Side-chain swaps in a minibinder against a bacterial nuclear transport factor 2 family protein

An exposed stretch of β-strand poses a two-part chemical problem for a binder. Its backbone needs hydrogen-bond partners in the proper geometry, while the side chains around it need complementary shape and charge. The site studied here, on a bacterial nuclear transport factor 2 family protein, combined such a strand with a neighbouring loop and helix, and mixed aromatic, acidic and basic residues. All structures and binding outcomes described here were computed rather than measured.

The target sequence was: MILLFLAIGSSDNSDSKKTTKDPRTQRIESQFSQWDGSHRNLVKLIKESMNDAKSFEHVETSYWDMGEYLIVKTTFRGKNAFGGVVKNWVKAKVDLDGNILEVLEQGP

The starting 74-residue minibinder was: DEEIKLTKAQAKRVLRALDSEGDHVAFSKKTNKAIYRLLKKNGIDVSESESVYIFSRKKLKKAEKKIRKKLKEQ

The predicted pose of the binder on its target:
Amino acid sequence: MILLFLAIGSSDNSDSKKTTKDPRTQRIESQFSQWDGSHRNLVKLIKESMNDAKSFEHVETSYWDMGEYLIVKTTFRGKNAFGGVVKNWVKAKVDLDGNILEVLEQGP
Amino acid sequence: DEEIKLTKAQAKRVLRALDSEGDHVAFSKKTNKAIYRLLKKNGIDVSESESVYIFSRKKLKKAEKKIRKKLKEQ
Repeated sequence: MILLFLAIGSSDNSDSKKTTKDPRTQRIESQFSQWDGSHRNLVKLIKESMNDAKSFEHVETSYWDMGEYLIVKTTFRGKNAFGGVVKNWVKAKVDLDGNILEVLEQGP
Repeated sequence: DEEIKLTKAQAKRVLRALDSEGDHVAFSKKTNKAIYRLLKKNGIDVSESESVYIFSRKKLKKAEKKIRKKLKEQ
């Protein structure tokens, strides 16, 4: 019994325990970087399609929770084939584990 | 209550979220903590989940005037 209280008081990894039991919310949130808010797998997919992946600059990521999946929109900047920096966005259908199911739209 | 302030970069990220689309917007952990604390201190709960780095845009929009006022006062 004392060990459980000490584990609760531990500062290493114990502060991640929340008062709710909502694994679905944790599952969704884990898809996004705490560093810049980007969706990790969508950024990976975007970089794979770029002429100059090193020029990728995350601008913003937002999403809609559709229940069984998410729609994730990422806006970013990057160099086109002529070296000009342009702003683009991609919308994708993403499952609750962060797998990219389908690119829905993209644009300027 | 006016002790908490955002950096200019953090303020720009809040303003960008107000102009974005989607039901939720994700920020960096550091930016989210500062924003969350400022908004919560002013009675505005924008969190949609257990995480402090994803905000409800609907709640952010509801607080837009207070957010812009606080940013001008810094």

In the starting model, the binder's first strand paired with the target backbone, D23 and H24 with target Y63 and A26 with target T61. Binder E21, in the preceding loop, formed salt bridges with target K73 and K91, and I54 on the binder's second strand lay against target E29 and Y63. A script chose the swaps. Each variant was built on and compared with the best design so far, called the parent.

H24Y, in the binder's first strand, was predicted to be strongly beneficial. Both histidine and tyrosine made a backbone hydrogen bond with target Y63 and rested against that residue. Elsewhere, binder A17 gained a backbone hydrogen bond to target E60, and binder R16 came near the similarly charged target R77. The larger ring may have covered Y63 more effectively, although the contacts at the swapped position did not show a difference. This variant became the parent.

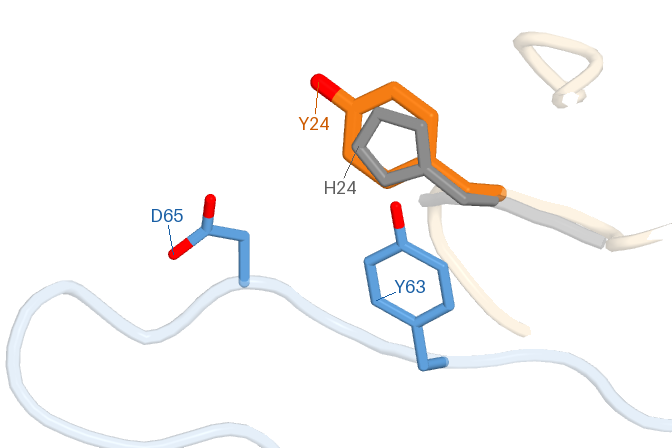
H24Y with target Y63 and D65, the previous binder laid onto the new pose, showing the old side chain in gray, the new one in orange and target residues in blue. These views use one predicted model apiece and draw its polar contacts as dashes; the discussion ignores those that don't recur across predictions.

A26E in the first strand and K62G in the third helix were together predicted to be strongly deleterious. In the parent, A26 touched target F32 and paired with target T61, while K62 had no stable contact with the target. The variant could not be placed reliably, so its contacts were unknown. Burying a carboxylate beside a phenyl ring could be costly, and glycine could destabilize the helix, but the two effects were not separated. Neither swap was kept.

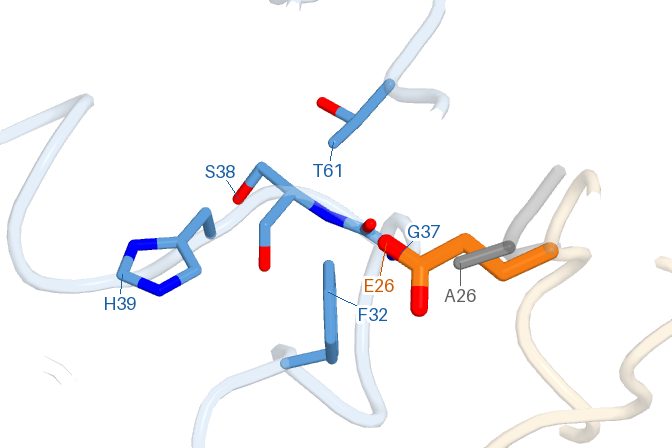
A26E with target F32, G37, S38, H39 and T61, the variant laid onto the parent's pose.

For the first-strand pair A26V and S28A, the predicted effect was beneficial. Valine preserved the backbone bond to target T61 and the contact with F32, and also reached target G37 and Y63. Alanine at 28 gave up serine's hydrogen bonds to the backbone of target Q34 and W35 but stayed against W35 and D36. Better filling of the space between the two aromatic residues was a plausible reason, though neither swap was tested alone. Both were carried forward.

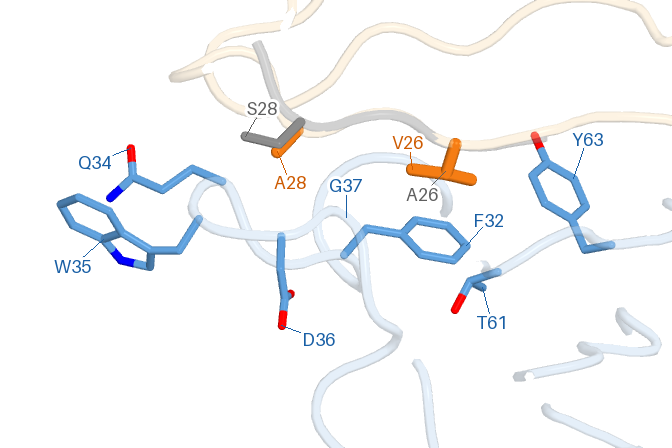
A26V and S28A with target F32, Q34, W35, D36, G37, T61 and Y63.

A17L, in the binder's first helix, was predicted to be strongly deleterious. Alanine had made a backbone hydrogen bond to target E60, whereas leucine only grazed that residue. Binder R16 also moved away from target V59 and R77, and binder K30 from target Q34. The bulkier side chain probably kept the helix from sitting close to the target, and alanine was retained.

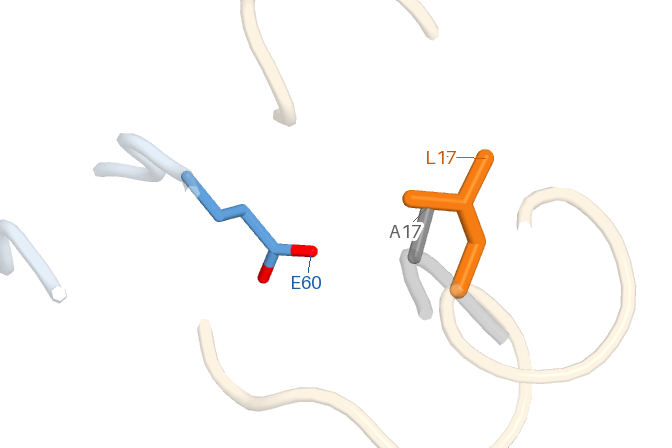
A17L with target E60.

The binder loop swap S51Q was predicted to be neutral. Serine and glutamine both lay against target Q34, and binder K30 gained a backbone hydrogen bond with the same residue. Neither the longer polar side chain nor the added bond brought an evident advantage, so the parent was unchanged.

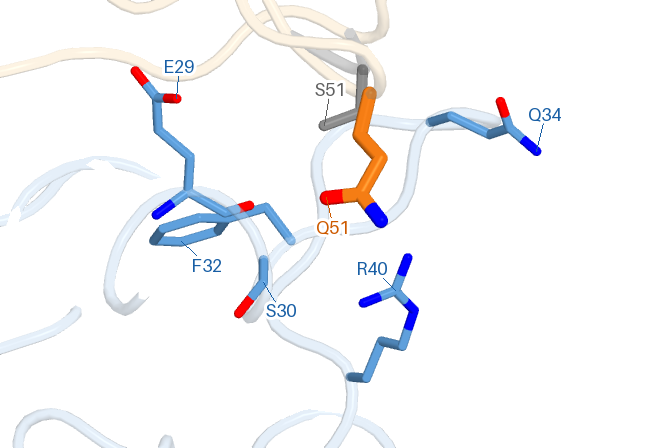
S51Q with target E29, S30, F32, Q34 and R40.

With Y24L, in the first strand, the prediction was deleterious. Leucine kept both the backbone bond and the side-chain contact with target Y63, although neighbouring binder V25 lost its contact with target E60. A branched aliphatic group may have matched the surface of Y63 less well than a broad, flat phenol ring did. Tyrosine stayed in place.

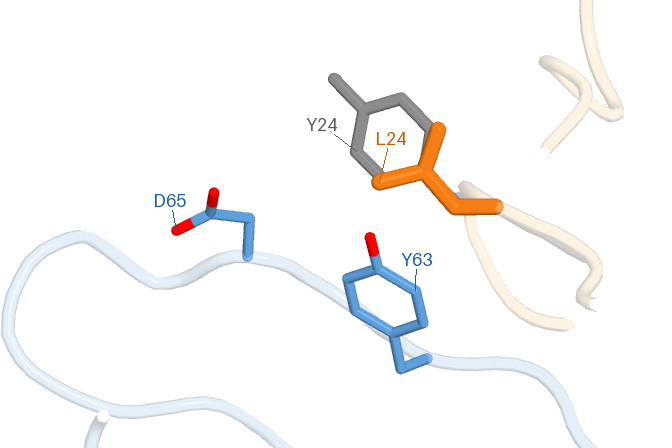
Y24L with target Y63 and D65.

V25I, which added one carbon to a first-strand side chain, had a neutral predicted effect. Valine had leaned on target E60, and isoleucine leaned on target S62 instead. Both residues are nonpolar, β-branched and well suited to strands, which may explain why the exchange made little difference. The parent kept valine.

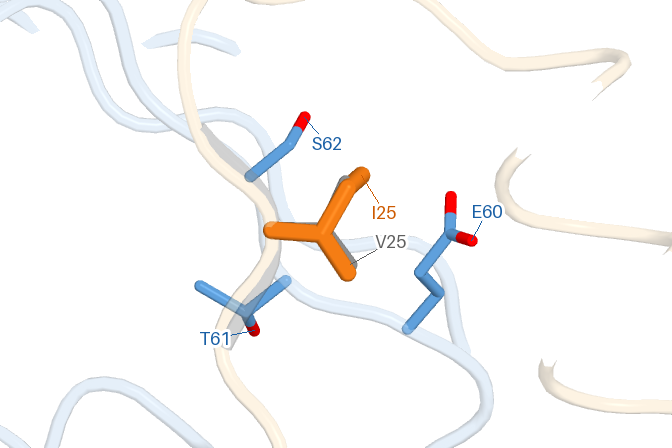
V25I with target E60, T61 and S62.

V26M, one position along the same strand, was predicted to be strongly deleterious. Methionine still touched target F32, G37 and Y63, but the backbone hydrogen bond with target T61 disappeared. Binder I54 also lost contact with Y63, and binder R16 moved away from target K87. The longer side chain may have fitted only by pushing the paired strands apart, which would mean that this space had a size limit. The swap was not kept.

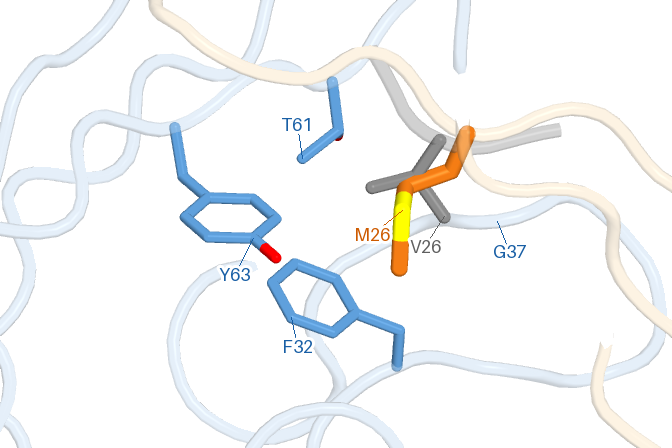
V26M with target F32, G37, T61 and Y63.

A variant combining Y24M in the first strand with V52L in the second was predicted to be strongly deleterious. Methionine maintained the backbone bond and contact with target Y63. Where V52 had rested firmly on target F32, leucine only brushed target E29, F32, S33, Q34 and G37. Binder K30 and S49 lost their respective contacts with target Q34 and E29, and binder R16 was no longer near target K87. Removal of the ring at 24, a poorer fit at 52, or both could have been responsible. The parent was retained.

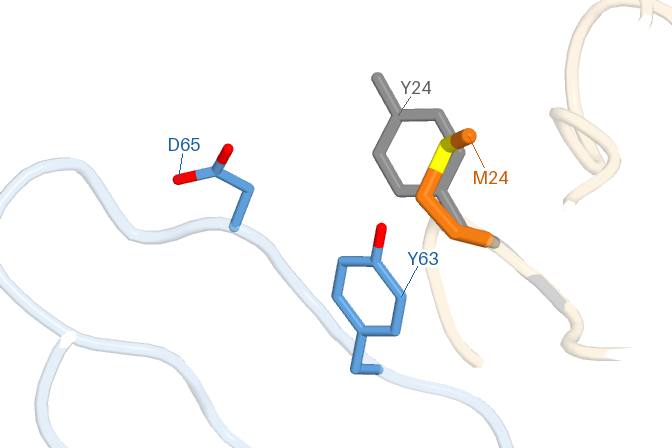
Y24M with target Y63 and D65.

D23P, at the start of the first strand, had a deleterious predicted effect. Proline lay against target Y63 and W64 but lacked the backbone hydrogen bond that aspartate had made with Y63. The preceding binder loop also rearranged: S20 switched its hydrogen bond from target E60 to target S62, and G22 replaced E21 as a backbone partner of S62. Binder V52 gained a contact with target E29. Proline has no amide hydrogen and restricts backbone geometry, and either property could have disturbed the pairing. Aspartate was kept.

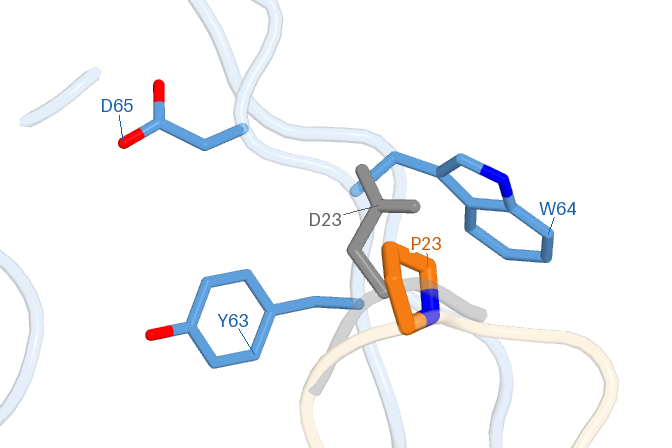
D23P with target Y63, W64 and D65.

The first-strand swap V25K was predicted to be strongly deleterious. In place of valine's contact with target E60, lysine formed a salt bridge with that residue and touched target S62, while binder A17 lost its backbone hydrogen bond to E60. Lysine may have competed with the helix for this glutamate, or supported the strand less well than valine and isoleucine did. A new charge pair was thus no guarantee of a better model, and the variant was set aside.

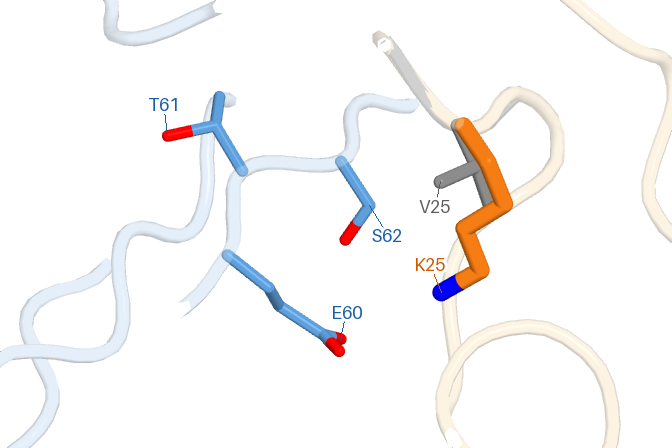
V25K with target E60, T61 and S62, the previous binder laid onto the new pose.

R16K, in the first helix, was predicted to be deleterious. Like arginine, lysine lay against target V59 and E60 and near the positive charge of target R77, but it was no longer close to target K87. Losing a like-charged neighbour would ordinarily help, so the contacts did not explain the result. Arginine remained in the parent.

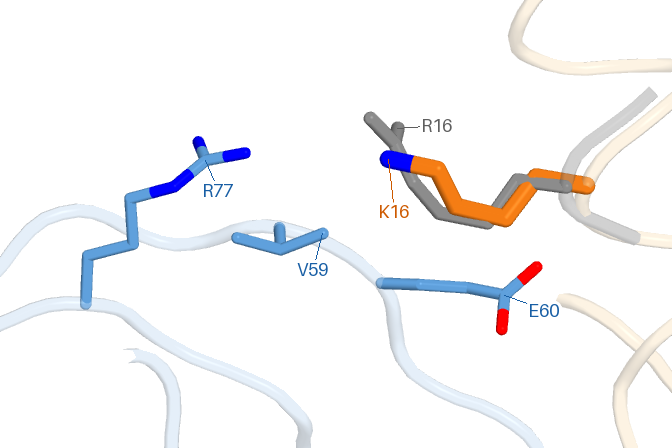
R16K with target V59, E60 and R77.

The prediction for K30W, in the loop after the first strand, was neutral. Lysine had touched target Q34 and W35. Tryptophan gave up Q34, stayed against W35 and added a hydrogen bond to its backbone. The gain and loss may have roughly cancelled, and the swap was not carried forward.

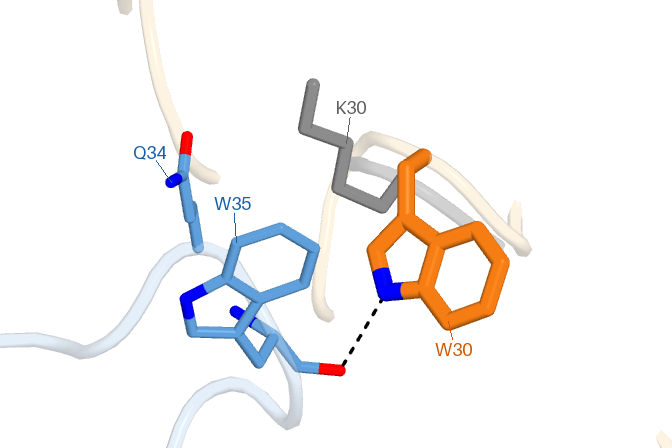
K30W with target Q34 and W35.

S47E, in the loop before the second strand, was also predicted to be neutral. Serine had formed a hydrogen bond to target E29, whereas glutamate found no consistent partner on the target. That bond apparently contributed little, as is common for polar contacts that water can replace. The parent kept serine.

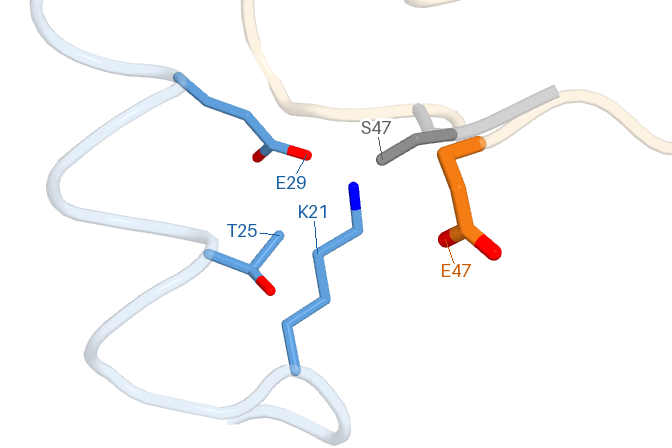
S47E with target K21, T25 and E29.

F27I, in the first strand, was predicted to be beneficial. Both side chains made only marginal contact with target G37, and the variant lost the contacts of binder K30 with target Q34 and of binder I54 with target E29. These changes did not account for the gain. A β-branched residue may have suited the strand or the binder's own packing better, but that remained an inference. This variant became the parent.

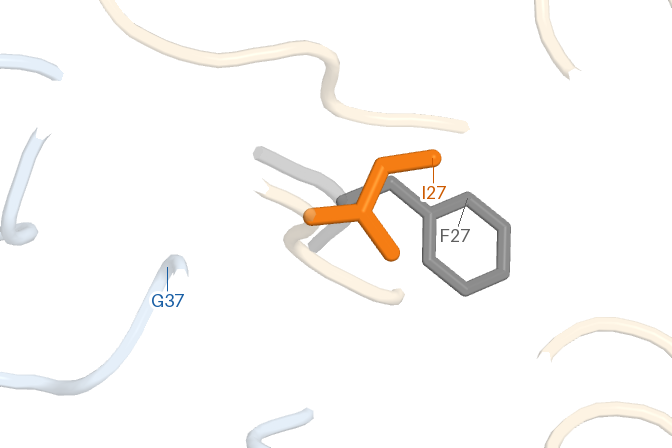
F27I with target G37.

Applied to the new parent, the first-helix swap A17L was again predicted to be strongly deleterious. Alanine's backbone hydrogen bond to target E60 was lost, and leucine made no lasting contact with the target. Binder V25 also separated from E60, and binder R16 from target R77. The agreement between two backgrounds supported the inference that this position needed a small residue, and alanine stayed.

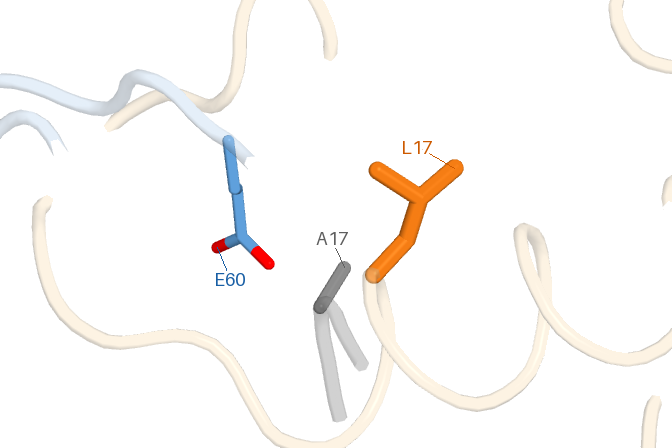
A17L with target E60.

For D23Y, at the start of the first strand, the predicted effect was strongly deleterious. Tyrosine preserved aspartate's backbone bond with target Y63 and its contact with target W64. Further away, binder V25 lost contact with target E60, and binder E48 lost a backbone hydrogen bond to target K21. The local contacts offered no explanation, though the distant losses suggested that the large ring shifted the binder's seating. The swap was not adopted.

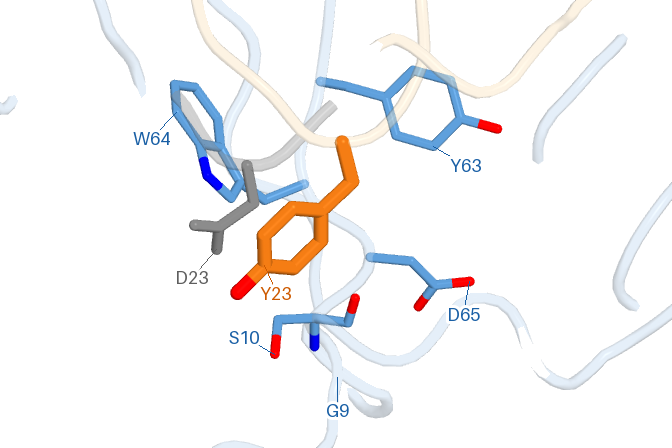
D23Y with target G9, S10, Y63, W64 and D65.

S49D in a binder loop and I54Y in the second strand were jointly predicted to be strongly deleterious. In the parent, S49 lay against target E29 and I54 against target Y63. No dependable arrangement of the complex emerged for the variant. Aspartate could have repelled E29, and tyrosine could have crowded Y63, but the result could not be assigned to either swap. Both were discarded.

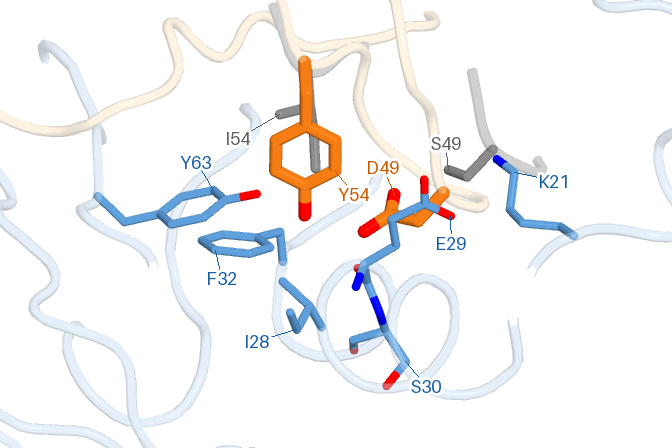
S49D and I54Y with target K21, I28, E29, S30, F32 and Y63, the variant laid onto the parent's pose.

The best design overall carried H24Y, A26V, F27I and S28A. It was predicted to be far better than the starting design, and its interface was modelled with confidence.

Its sequence was: DEEIKLTKAQAKRVLRALDSEGDYVVIAKKTNKAIYRLLKKNGIDVSESESVYIFSRKKLKKAEKKIRKKLKEQ

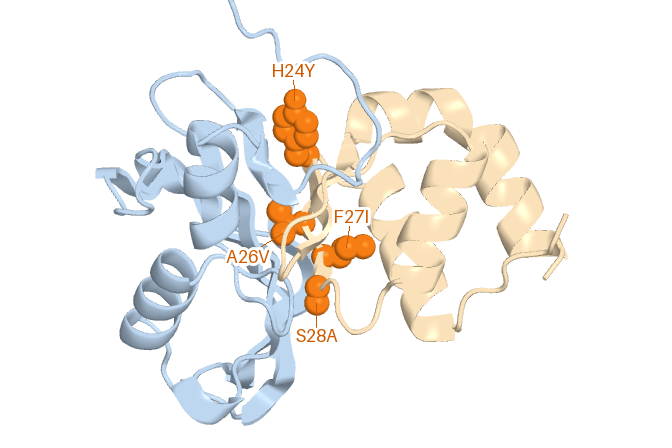
The whole final complex, with the target in pale blue, the binder in pale orange and the side chains that differ from the start as orange spheres.

Taken together, the predictions favored a binder whose strand pairs with the backbone of target T61 and Y63 through positions 23, 24 and 26, with well-sized side chains covering target F32 and Y63. On the binder, they favored tyrosine at 24 over histidine or leucine, and compact valine at 26, whose advantage over alanine was seen only alongside S28A. Binder V52 and I54 completed this nonpolar surface, although neither was varied alone. Valine or isoleucine suited position 25, and isoleucine was preferred to phenylalanine at 27 despite scarcely meeting the target. Around target E60, the favored arrangement had arginine at binder position 16 and a small residue at 17. Binder E21 kept its salt bridges with target K73 and K91, but its contribution was untested, and the loop swaps at binder positions 30, 47 and 51 made little difference.

The predictions disfavored leucine at binder position 17, proline or tyrosine in place of aspartate at 23, lysine at 16 or 25, and methionine at 26. Acidic residues at 26 or 49, leucine at 52 and tyrosine at 54 were suspect, but only on the evidence of paired swaps. In general, the models favored side chains that fitted the aromatic patch while leaving the strand pairing and the hydrogen bonds to target E60 intact.